# Side chains at the interface of a minibinder and an ATP-binding protein

The target is an ATP-binding protein from Saccharothrix, or possibly one domain of it.

Target sequence: MTAGQDTVVLVVQDEDATSPEEVARWLREHLEGWAGFDVLLVGLVVGELYDNARRHGSPPYVLELVLDRWREALVVSVRDRAVRRAAPWRTAAGLLLVDGLSARWGVLTQAAFTTVWAELVFED

Starting minibinder sequence: MVRELERPAGGYSEEEIREILRRARRKAREVFPEEEAEFFLRSLVDALVNDPAKAEEAIRFVLQ

Here is the predicted structure of the unmutated complex.
């Protein structure tokens, strides 16, 4: 972790209360000054992580951005309350997008919670 | 427990898919406005899973 790191959190208590458009708006607010294409890529990855959490877990959902402006890197994550963590909660298309667009990604489990995280690097 | 992905249609390895998507990201940035770029990237991923003929067509464009 270096100087210039910022952490931003959005807690979603009910999936019907926060639409993909609202998440996208939240991203624009906190990525102000970033290139529009980079914001798009973040939105694609966060959207898939959030869809995965809604599909396979339960609220509350915790969306987190950890920004490193010096490296132009971003770690995004979505935590859900995992009711099941078997293979059926993974999706081909969504996680394929995450895997292809991120430098790294992974899954952390703690008690009744699952967090899926991805690191995006914007150096071309 | 890291990750398991459904195997895409068309027989591409995980590394090939990563390279395809990395190039697609770069190509889309060069060629498309943002709305079209999003649509293209989502469509490519969907095709990689569901429609190998469409995926091959998009891959040829990307690798140009």
């Amino acid at each position: 972790m270096t100087a210039g790191q910022d952490t931003v959190v959005l807690v979603v208590q009910d999936e019907d209360a926060t639409s993909p458009e609202e998440v996208a708006r939240w991203l624009r607010e906190h990525l102000e000054g970033w290139a529009g294409f980079d914001v798009l890529l973040v939105g694609l990855v966060v959207g898939e992580l959030y869809d995965n959490a809604r599909r396979h877990g339960s609220p509350p959902y915790v969306l987190e951005l950890v920004l490193d402006r010096w490296r132009e890197a971003l770690v995004v994550s979505v935590r859900d309350r995992a009711v099941r963590r078997a293979a059926p909660w993974r999706t081909a298309a969504g996680l394929l997008l995450v895997d292809g667009l991120s430098a790294r990604w992974g899954v952390l489990t703690q008690a009744a919670f699952t967090t899926v995280w991805a690191e995006l690097v914007f150096e071309d | 427990m890291v990750r398991e992905l459904e195997r895409p249609a068309g027989g591409y390895s995980e590394e090939e898919i990563r390279e395809i998507l990395r190039r697609a990201r770069r190509k889309a940035r060069e060629v498309f406005p943002e709305e079209e770029a999003e649509f293209f990237l989502r469509s490519l991923v969907d095709a990689l899973v569901n429609d190998p003929a469409k995926a091959e067509e998009a891959i040829r464009f990307v690798l140009q």

All structures and outcomes here are computed, not measured, so real binding may differ.

## The N-terminal loop and the helical face

What happens when the starting binder, our first reference, receives p.Met1Glu + p.Lys54Thr? Predicted affinity stays about the same, and the reference stands. Met1 only grazes target Val107 and Thr109, Glu1 finds no lasting partner, and position 54 in helix 3 has none before or after. Binder Arg3 loses its salt bridge to target Asp99 at no evident cost.

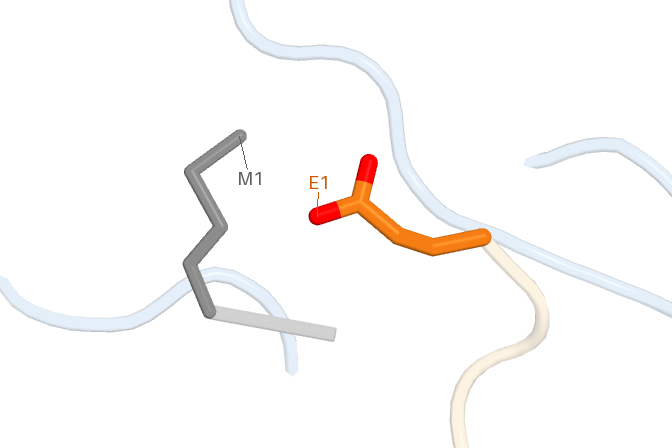
The p.Met1Glu site, with the old binder laid onto the new pose, shows the old side chain in gray and the new in orange, while target residues, blue in close-ups, are too distant to appear. The close-ups each come from a single predicted structure, whose polar contacts are dashed; some don't hold up in repeat predictions, and the text doesn't count them.

How does p.Glu4Asp + p.Ala37Lys fare? Predicted affinity decreases, and the mutant is dropped. In the reference, Glu4 merely brushes target Arg90, while Ala37 in helix 2 rests against target Phe37. A long, charged lysine may be a poor neighbor for that ring, but the mutant cannot be placed reliably on the target, and either substitution could be responsible.

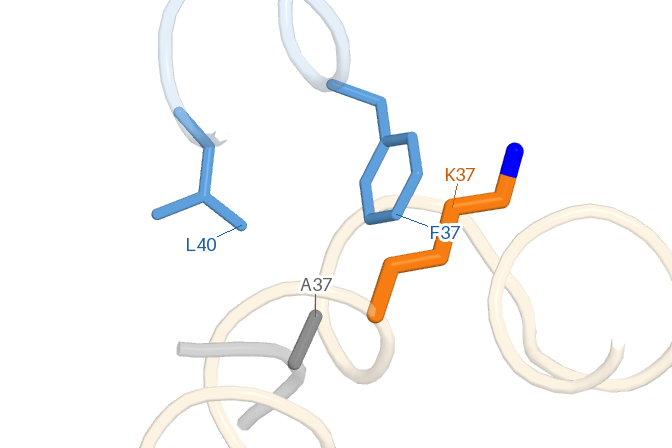
The p.Ala37Lys substitution is shown beside target Phe37 and Leu40.

What does p.Val45Ala do, further along helix 2? It increases predicted affinity, and this mutant becomes the reference. Alanine touches target Ala93 and Leu97 just as valine does, while binder Arg25 loses contact with target Phe37. The contacts alone do not explain the gain. Alanine favors helices more than β-branched valine does, and its small size may let the helix sit more comfortably on this nonpolar patch.

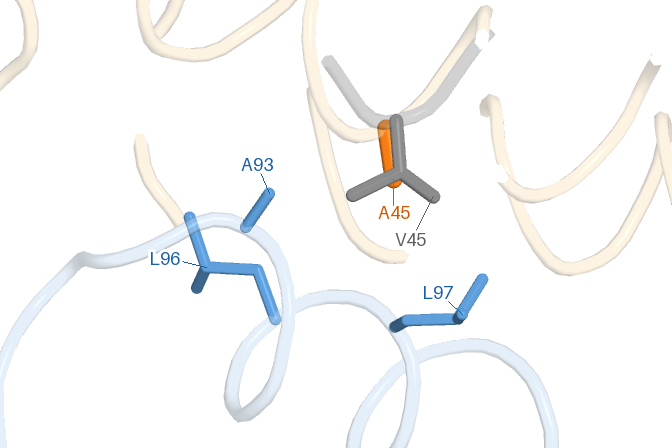
Target Ala93, Leu96 and Leu97 are drawn around p.Val45Ala.

What follows from p.Arg25Leu + p.Leu41Ala? Predicted affinity decreases sharply, so neither is kept. Arg25 in helix 1 lies against target Leu41 and Leu101 and hydrogen-bonds to the target backbone at Leu101 and Val121. Leu25 touches target Leu44 and Leu101, but its side chain cannot donate hydrogen bonds. Binder position 41 still meets target Leu44. The whole binder shifts, and its Arg29 loses a salt bridge to target Asp38, which suggests that one or both original side chains help set the pose.

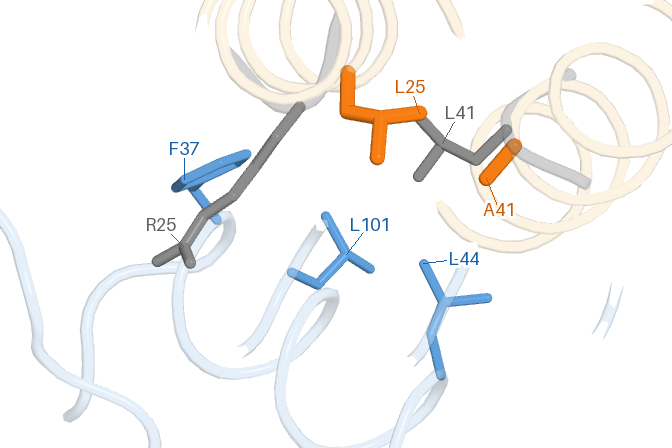
With the old binder laid onto the new pose, p.Arg25Leu + p.Leu41Ala appears with target Phe37, Leu44 and Leu101.

Suppose charged side chains give way to nonpolar ones in p.Glu6Val + p.Arg22Phe: what then? The result is a decrease in predicted affinity, and the reference stays. Val6 gains a contact with target Ala92. Arg22 skims target Asp99, Gly100, Ser102 and Ala103, whereas Phe22 skims only the glycine, and binder Arg18 no longer lies snugly against target Asp99. This polar edge may offer an aromatic ring little to rest on.

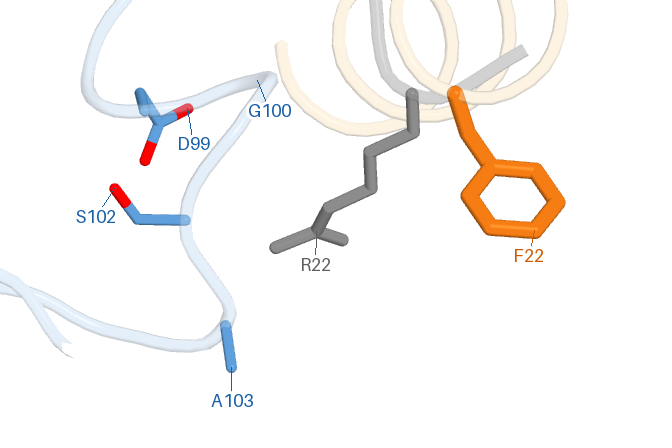
The view of p.Arg22Phe includes target Asp99, Gly100, Ser102 and Ala103.

Where does p.Glu34Ile + p.Ala45Val leave us? Predicted affinity is essentially unchanged, so Glu34 and Ala45 remain. Glu34 touches target Gly36 and hydrogen-bonds to the backbone of target Phe37; isoleucine trades that bond for nonpolar contact with the phenylalanine. Val45 keeps target Leu97 but loses target Ala93. Since alanine outperforms valine when tested alone, Ile34 may be offsetting a cost at position 45.

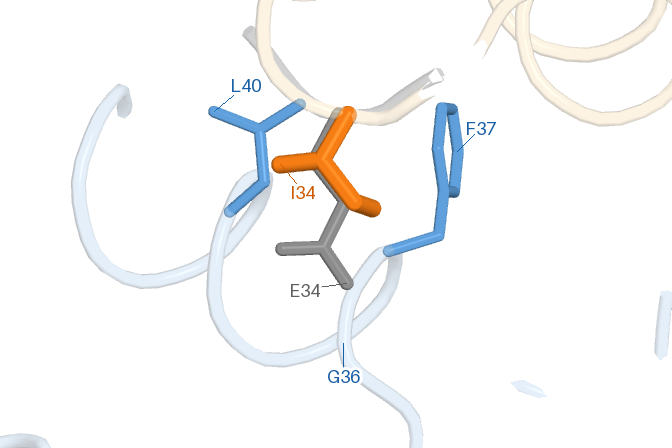
Target Gly36, Phe37 and Leu40 accompany p.Glu34Ile.

How does the interface respond to p.Leu5Tyr + p.Ala28Tyr? A large decrease in predicted affinity rules the pair out. In the reference, Leu5 lightly touches target Pro88, and Ala28 sits directly against target Phe37. A tyrosine could well be crowded where a methyl group fits, but the mutant has no dependable modelled pose, and the substitutions cannot be judged separately.

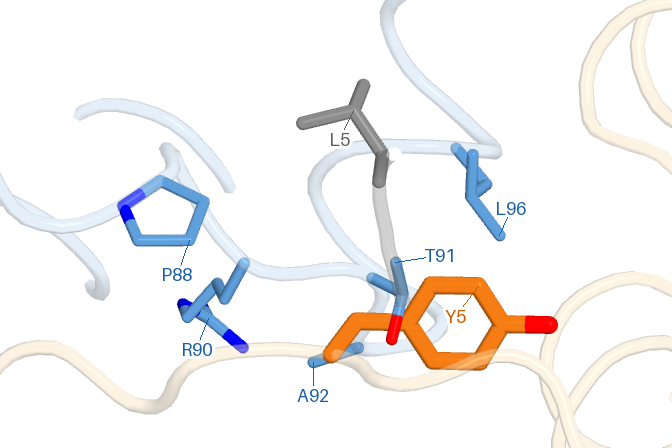
With the mutant laid onto the earlier pose, p.Leu5Tyr is shown with target Pro88, Arg90, Thr91, Ala92 and Leu96.

## Helix 1, the adjoining loop and the surface around target Leu96

What comes of p.Ala9Pro + p.Glu14Val? Predicted affinity increases, and both join Ala45 in the reference. Glu14 has no stable partner, but Val14 reaches target Leu96, adding nonpolar cover to a hydrophobic side chain. Position 9 makes no lasting contact either way, though proline may stiffen the loop, where Glu6 now meets target Pro88. Either substitution, or both, could supply the gain.

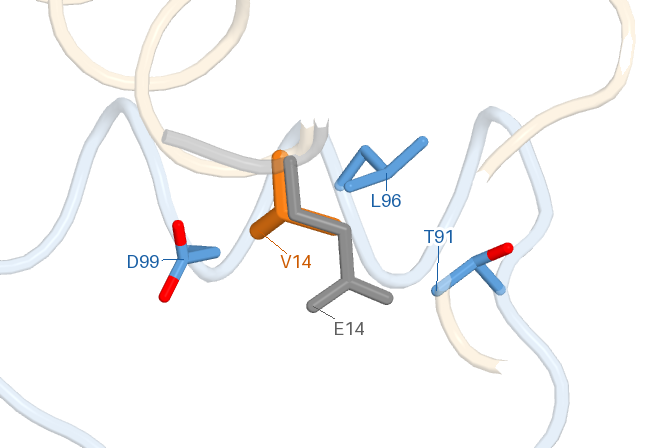
The p.Glu14Val site is drawn with target Thr91, Leu96 and Asp99.

Which way does p.Arg18His + p.Glu34Tyr move the design? Predicted affinity decreases, and the pair is set aside. Arg18 lies along target Asp99 and forms a salt bridge with it, whereas the shorter, mostly neutral histidine offers only a hydrogen bond. Tyr34 spreads over target Gly36, Phe37 and Leu40 but gives up the backbone hydrogen bond. The lost charge pair is a plausible cause, though it is not isolated.

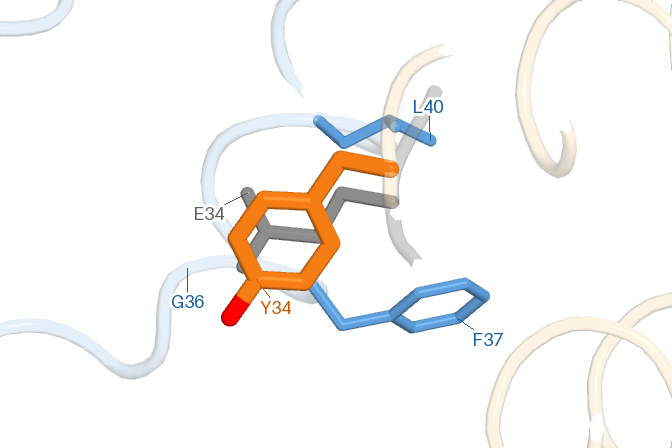
The p.Glu34Tyr substitution appears next to target Gly36, Phe37 and Leu40.

And what of p.Glu6Leu + p.Glu34Pro? Predicted affinity holds roughly steady, with no change of reference. Glu6 touches target Pro88 and makes a backbone hydrogen bond to target Thr91; Leu6 instead settles among target Leu95, Leu96 and Trp105. Pro34 meets target Gly36 and Leu40 without glutamate's hydrogen bond. The nonpolar contacts gained may balance the polar ones lost.

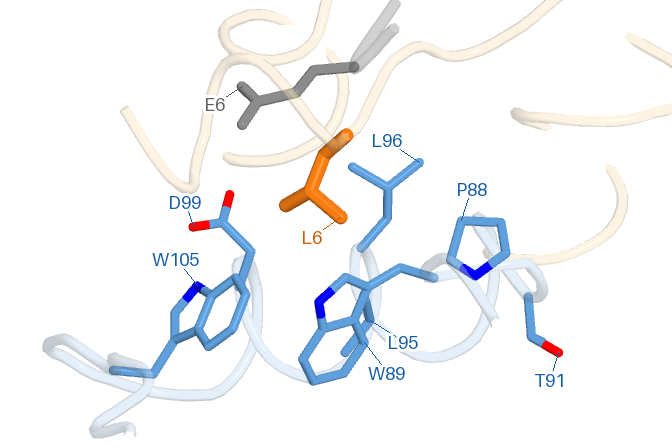
Around p.Glu6Leu are target Pro88, Trp89, Thr91, Leu95, Leu96, Asp99 and Trp105.

What if the same leucine comes as part of p.Glu4Ile + p.Glu6Leu? This time predicted affinity decreases, and the glutamates stay. Both touch target Pro88 in the reference, but neither replacement keeps a steady hold on the target. Binder Leu21 also loses target Leu97. The placement of Leu6 thus seems to depend on the rest of the sequence, and making a loop hydrophobic does not ensure that it docks.

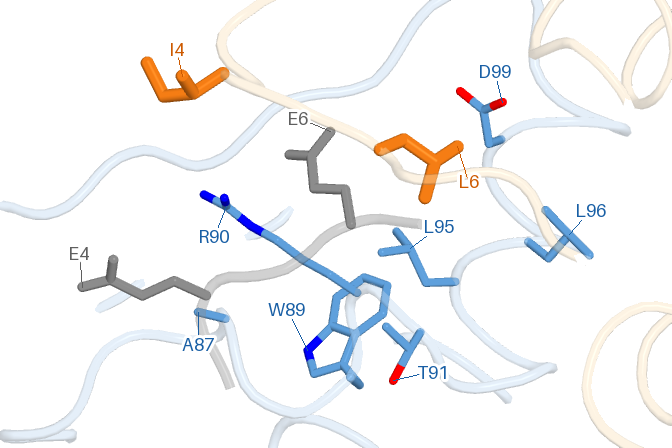
The p.Glu4Ile + p.Glu6Leu pair is shown with target Ala87, Trp89, Arg90, Thr91, Leu95, Leu96 and Asp99.

How does the middle of helix 1 take p.Leu21Asn + p.Arg22Met? With a decrease in predicted affinity, so the mutant goes no further. Leu21 covers target Leu97 and Gly100, while Asn21 retains only the glycine, and Met22 loses the arginine's glancing contacts. A polar amide probably suits this nonpolar spot less well than leucine, although the loss of Arg22 may contribute.

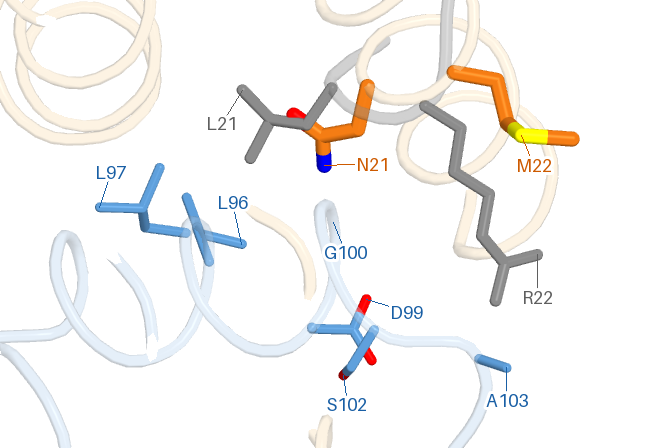
Target Leu96, Leu97, Asp99, Gly100, Ser102 and Ala103 frame p.Leu21Asn + p.Arg22Met.

What should we expect from p.Arg18Pro + p.Leu21Glu? Predicted affinity decreases steeply, and the reference is retained. No trustworthy pose emerges, so we can only reason from chemistry. Proline cannot replace the salt bridge from Arg18 to target Asp99 and tends to break helices. Glutamate brings a negative charge to where Leu21 meets target Leu97 and Gly100.

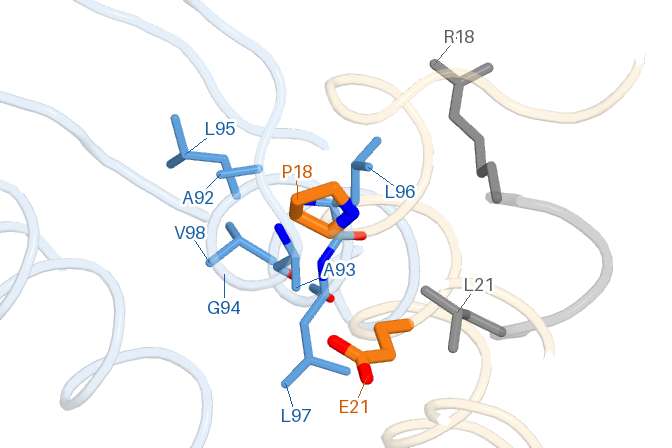
With the mutant laid onto the earlier pose, p.Arg18Pro + p.Leu21Glu is shown beside target residues Ala92 through Val98.

## The patch around target Phe37

What is the effect of p.Arg25Leu + p.Glu34Met? Predicted affinity decreases, and neither is adopted. Leu25 still touches target Leu101, but loses target Phe37 and Leu41 along with the hydrogen bonds to the target backbone. Met34 lies against target Gly36 and Phe37. Binder Arg22 picks up hydrogen bonds to the backbone of target Gly100 and Ser102, apparently without making up the difference. Both mutants carrying Leu25 lose ground, which points to a need for arginine's reach and polar tip.

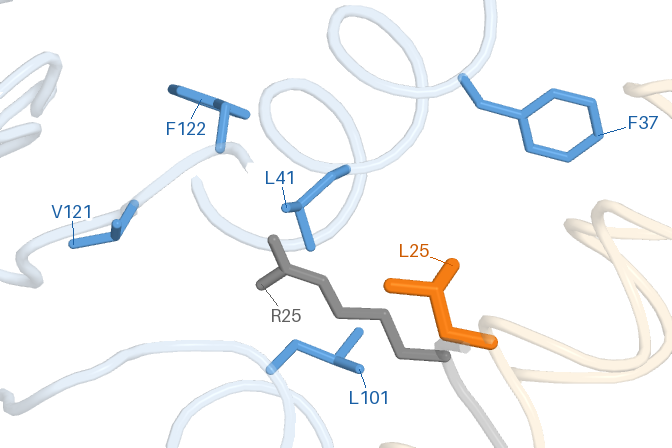
The p.Arg25Leu site is drawn with target Phe37, Leu41, Leu101, Val121 and Phe122.

What does p.Ala37Leu do by itself? It decreases predicted affinity, so alanine stays. Leucine keeps the contact with target Phe37 and adds target Leu40, but binder Ala28 loses the former and binder Glu38 the latter. The larger side chain seems to gain its contact at its neighbors' expense. Together with the earlier lysine mutant, this suggests that binder position 37 should be small.

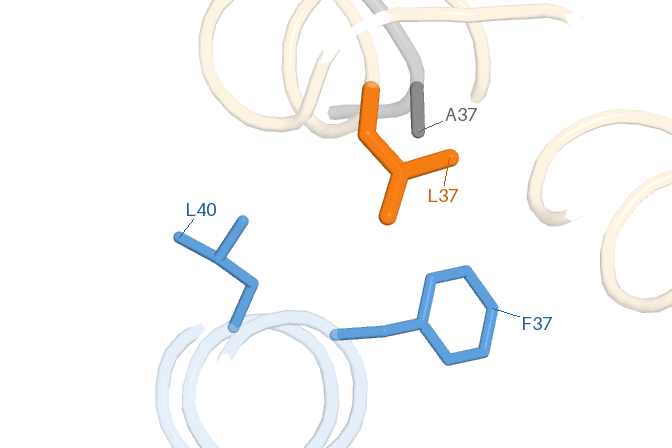
Target Phe37 and Leu40 are shown alongside p.Ala37Leu.

How does p.Arg29Tyr compare with the reference? Predicted affinity decreases greatly, and the substitution is discarded. Arg29 rests on target Phe37 and forms a salt bridge with target Asp38, while tyrosine holds on to neither. The binder shifts, its Ile17 leaves target Leu96, and its Arg7 replaces Arg18 as the salt-bridge partner of target Asp99. Arginine probably anchors this end because it can serve a ring and an adjacent acid at once.

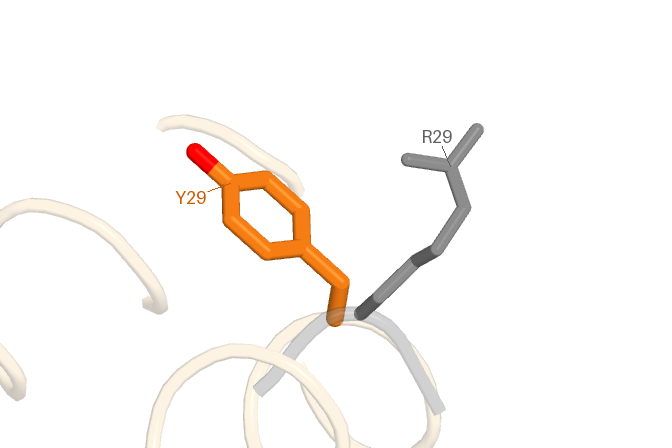
The p.Arg29Tyr site is shown with the old binder laid onto the new pose and no target residue near enough to draw.

What happens with p.Glu34Leu + p.Val49Ala, at opposite ends of helix 2? Predicted affinity increases, and both enter the reference. Leu34 exchanges the backbone hydrogen bond for nonpolar contact with target Phe37 while keeping target Gly36. Ala49 touches target Ala93 as valine does, and binder Leu21 now reaches target Leu96 too. Leu34 recalls the hint from Ile34, and Ala49 echoes the trimming at position 45, but neither can claim the gain alone.

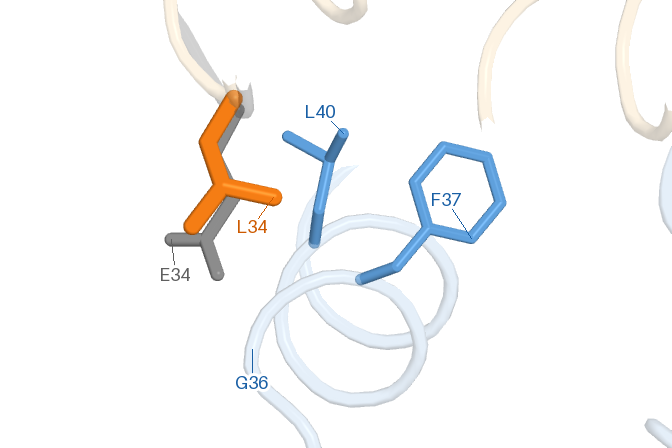
The view of p.Glu34Leu includes target Gly36, Phe37 and Leu40.

## The target's Trp105 strand and Thr91 loop

What does p.Met1Pro + p.Arg3Ala do at the N-terminus? It leaves predicted affinity about level and is not carried forward. Where Met1 only skims the surface, Pro1 makes a backbone-to-backbone hydrogen bond with target Val107. Ala3 makes another with target Trp105, preserves the arginine's contact with that residue and also touches target Gly106. These additions bring no clear benefit, perhaps because ordering a flexible tail has its own cost.

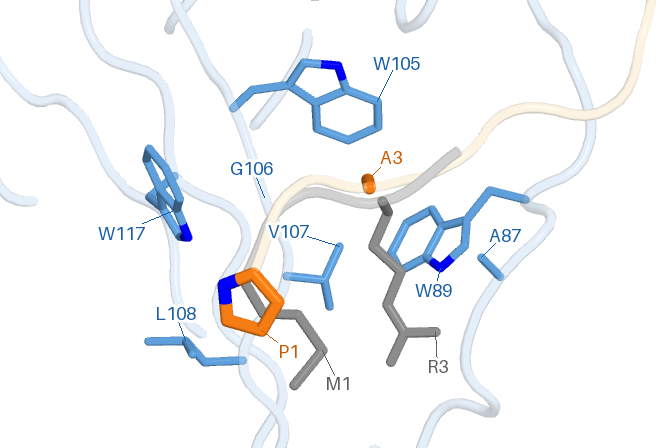
The p.Met1Pro + p.Arg3Ala pair appears with target Ala87, Trp89, Trp105, Gly106, Val107, Leu108 and Trp117.

How does p.Arg7Pro + p.Asn50Tyr turn out? Predicted affinity hardly moves, and the reference stands. Pro7 gives up a faint contact with target Thr91, while Tyr50, replacing an unengaged asparagine, only brushes target Thr91, Ala92 and Ala93. Binder Pro8 gains target Leu96 as binder Leu21 loses it, and Glu6 loses a backbone hydrogen bond with target Trp89. Both substituted positions appear peripheral.

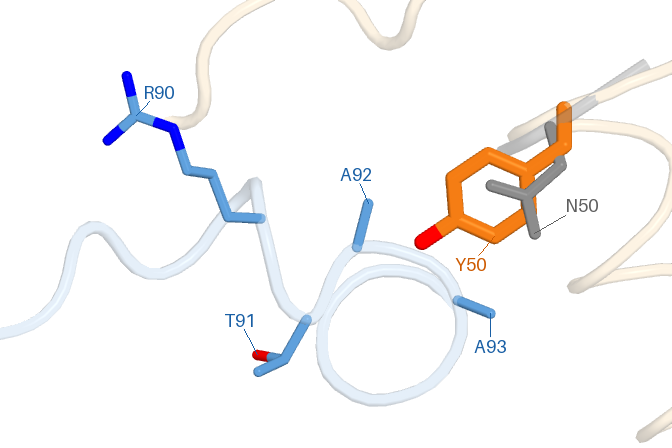
Target Arg90, Thr91, Ala92 and Ala93 are drawn near p.Asn50Tyr.

## The whole interface

The best design carries p.Ala9Pro + p.Glu14Val + p.Glu34Leu + p.Val45Ala + p.Val49Ala. Its predicted affinity is far higher than that of the starting binder, and its interface is modelled with confidence.

Final sequence: MVRELERPPGGYSVEEIREILRRARRKAREVFPLEEAEFFLRSLADALANDPAKAEEAIRFVLQ

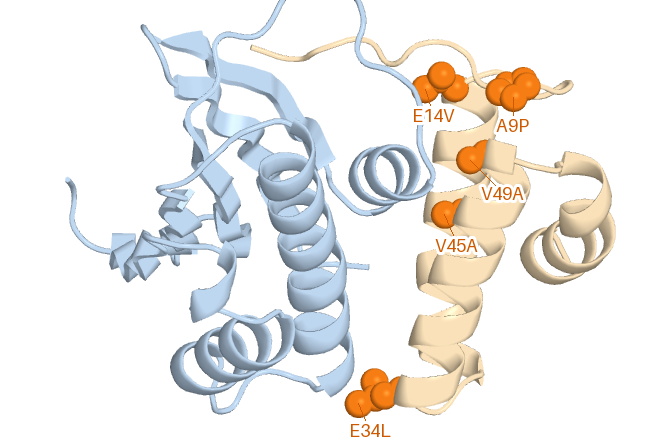
The final complex shows the target in pale blue and the binder in pale orange, with side chains that differ from the start as orange spheres.

So what does this target want from a binder? The predictions favor a nonpolar helical face bordered by arginines. Binder Arg18 pairs with target Asp99, Arg25 reaches the target backbone at Leu101 and Val121, and Arg29 serves target Phe37 and Asp38. The evidence is cleanest for Arg29, which is tested alone. Binder Arg42 also pairs with target Glu48, but is never varied.

On the nonpolar face, the predictions favor aliphatic side chains such as binder Ile17 and Leu21 over the target's Leu96 and Leu97 patch, with alanine at binder positions 37 and 45, and probably at 28 and 49. Pro9, Val14 and Leu34 belong to favorable pairs, although their individual contributions are unknown.

The predictions argue against replacing the helix 1 arginines, adding bulk at the alanines facing target Phe37, making position 21 polar or putting proline within helix 1. Extra contacts at the N-terminal tail bring little, and a new contact elsewhere seems most useful when it leaves the arginine anchors and the close fit of the helices intact.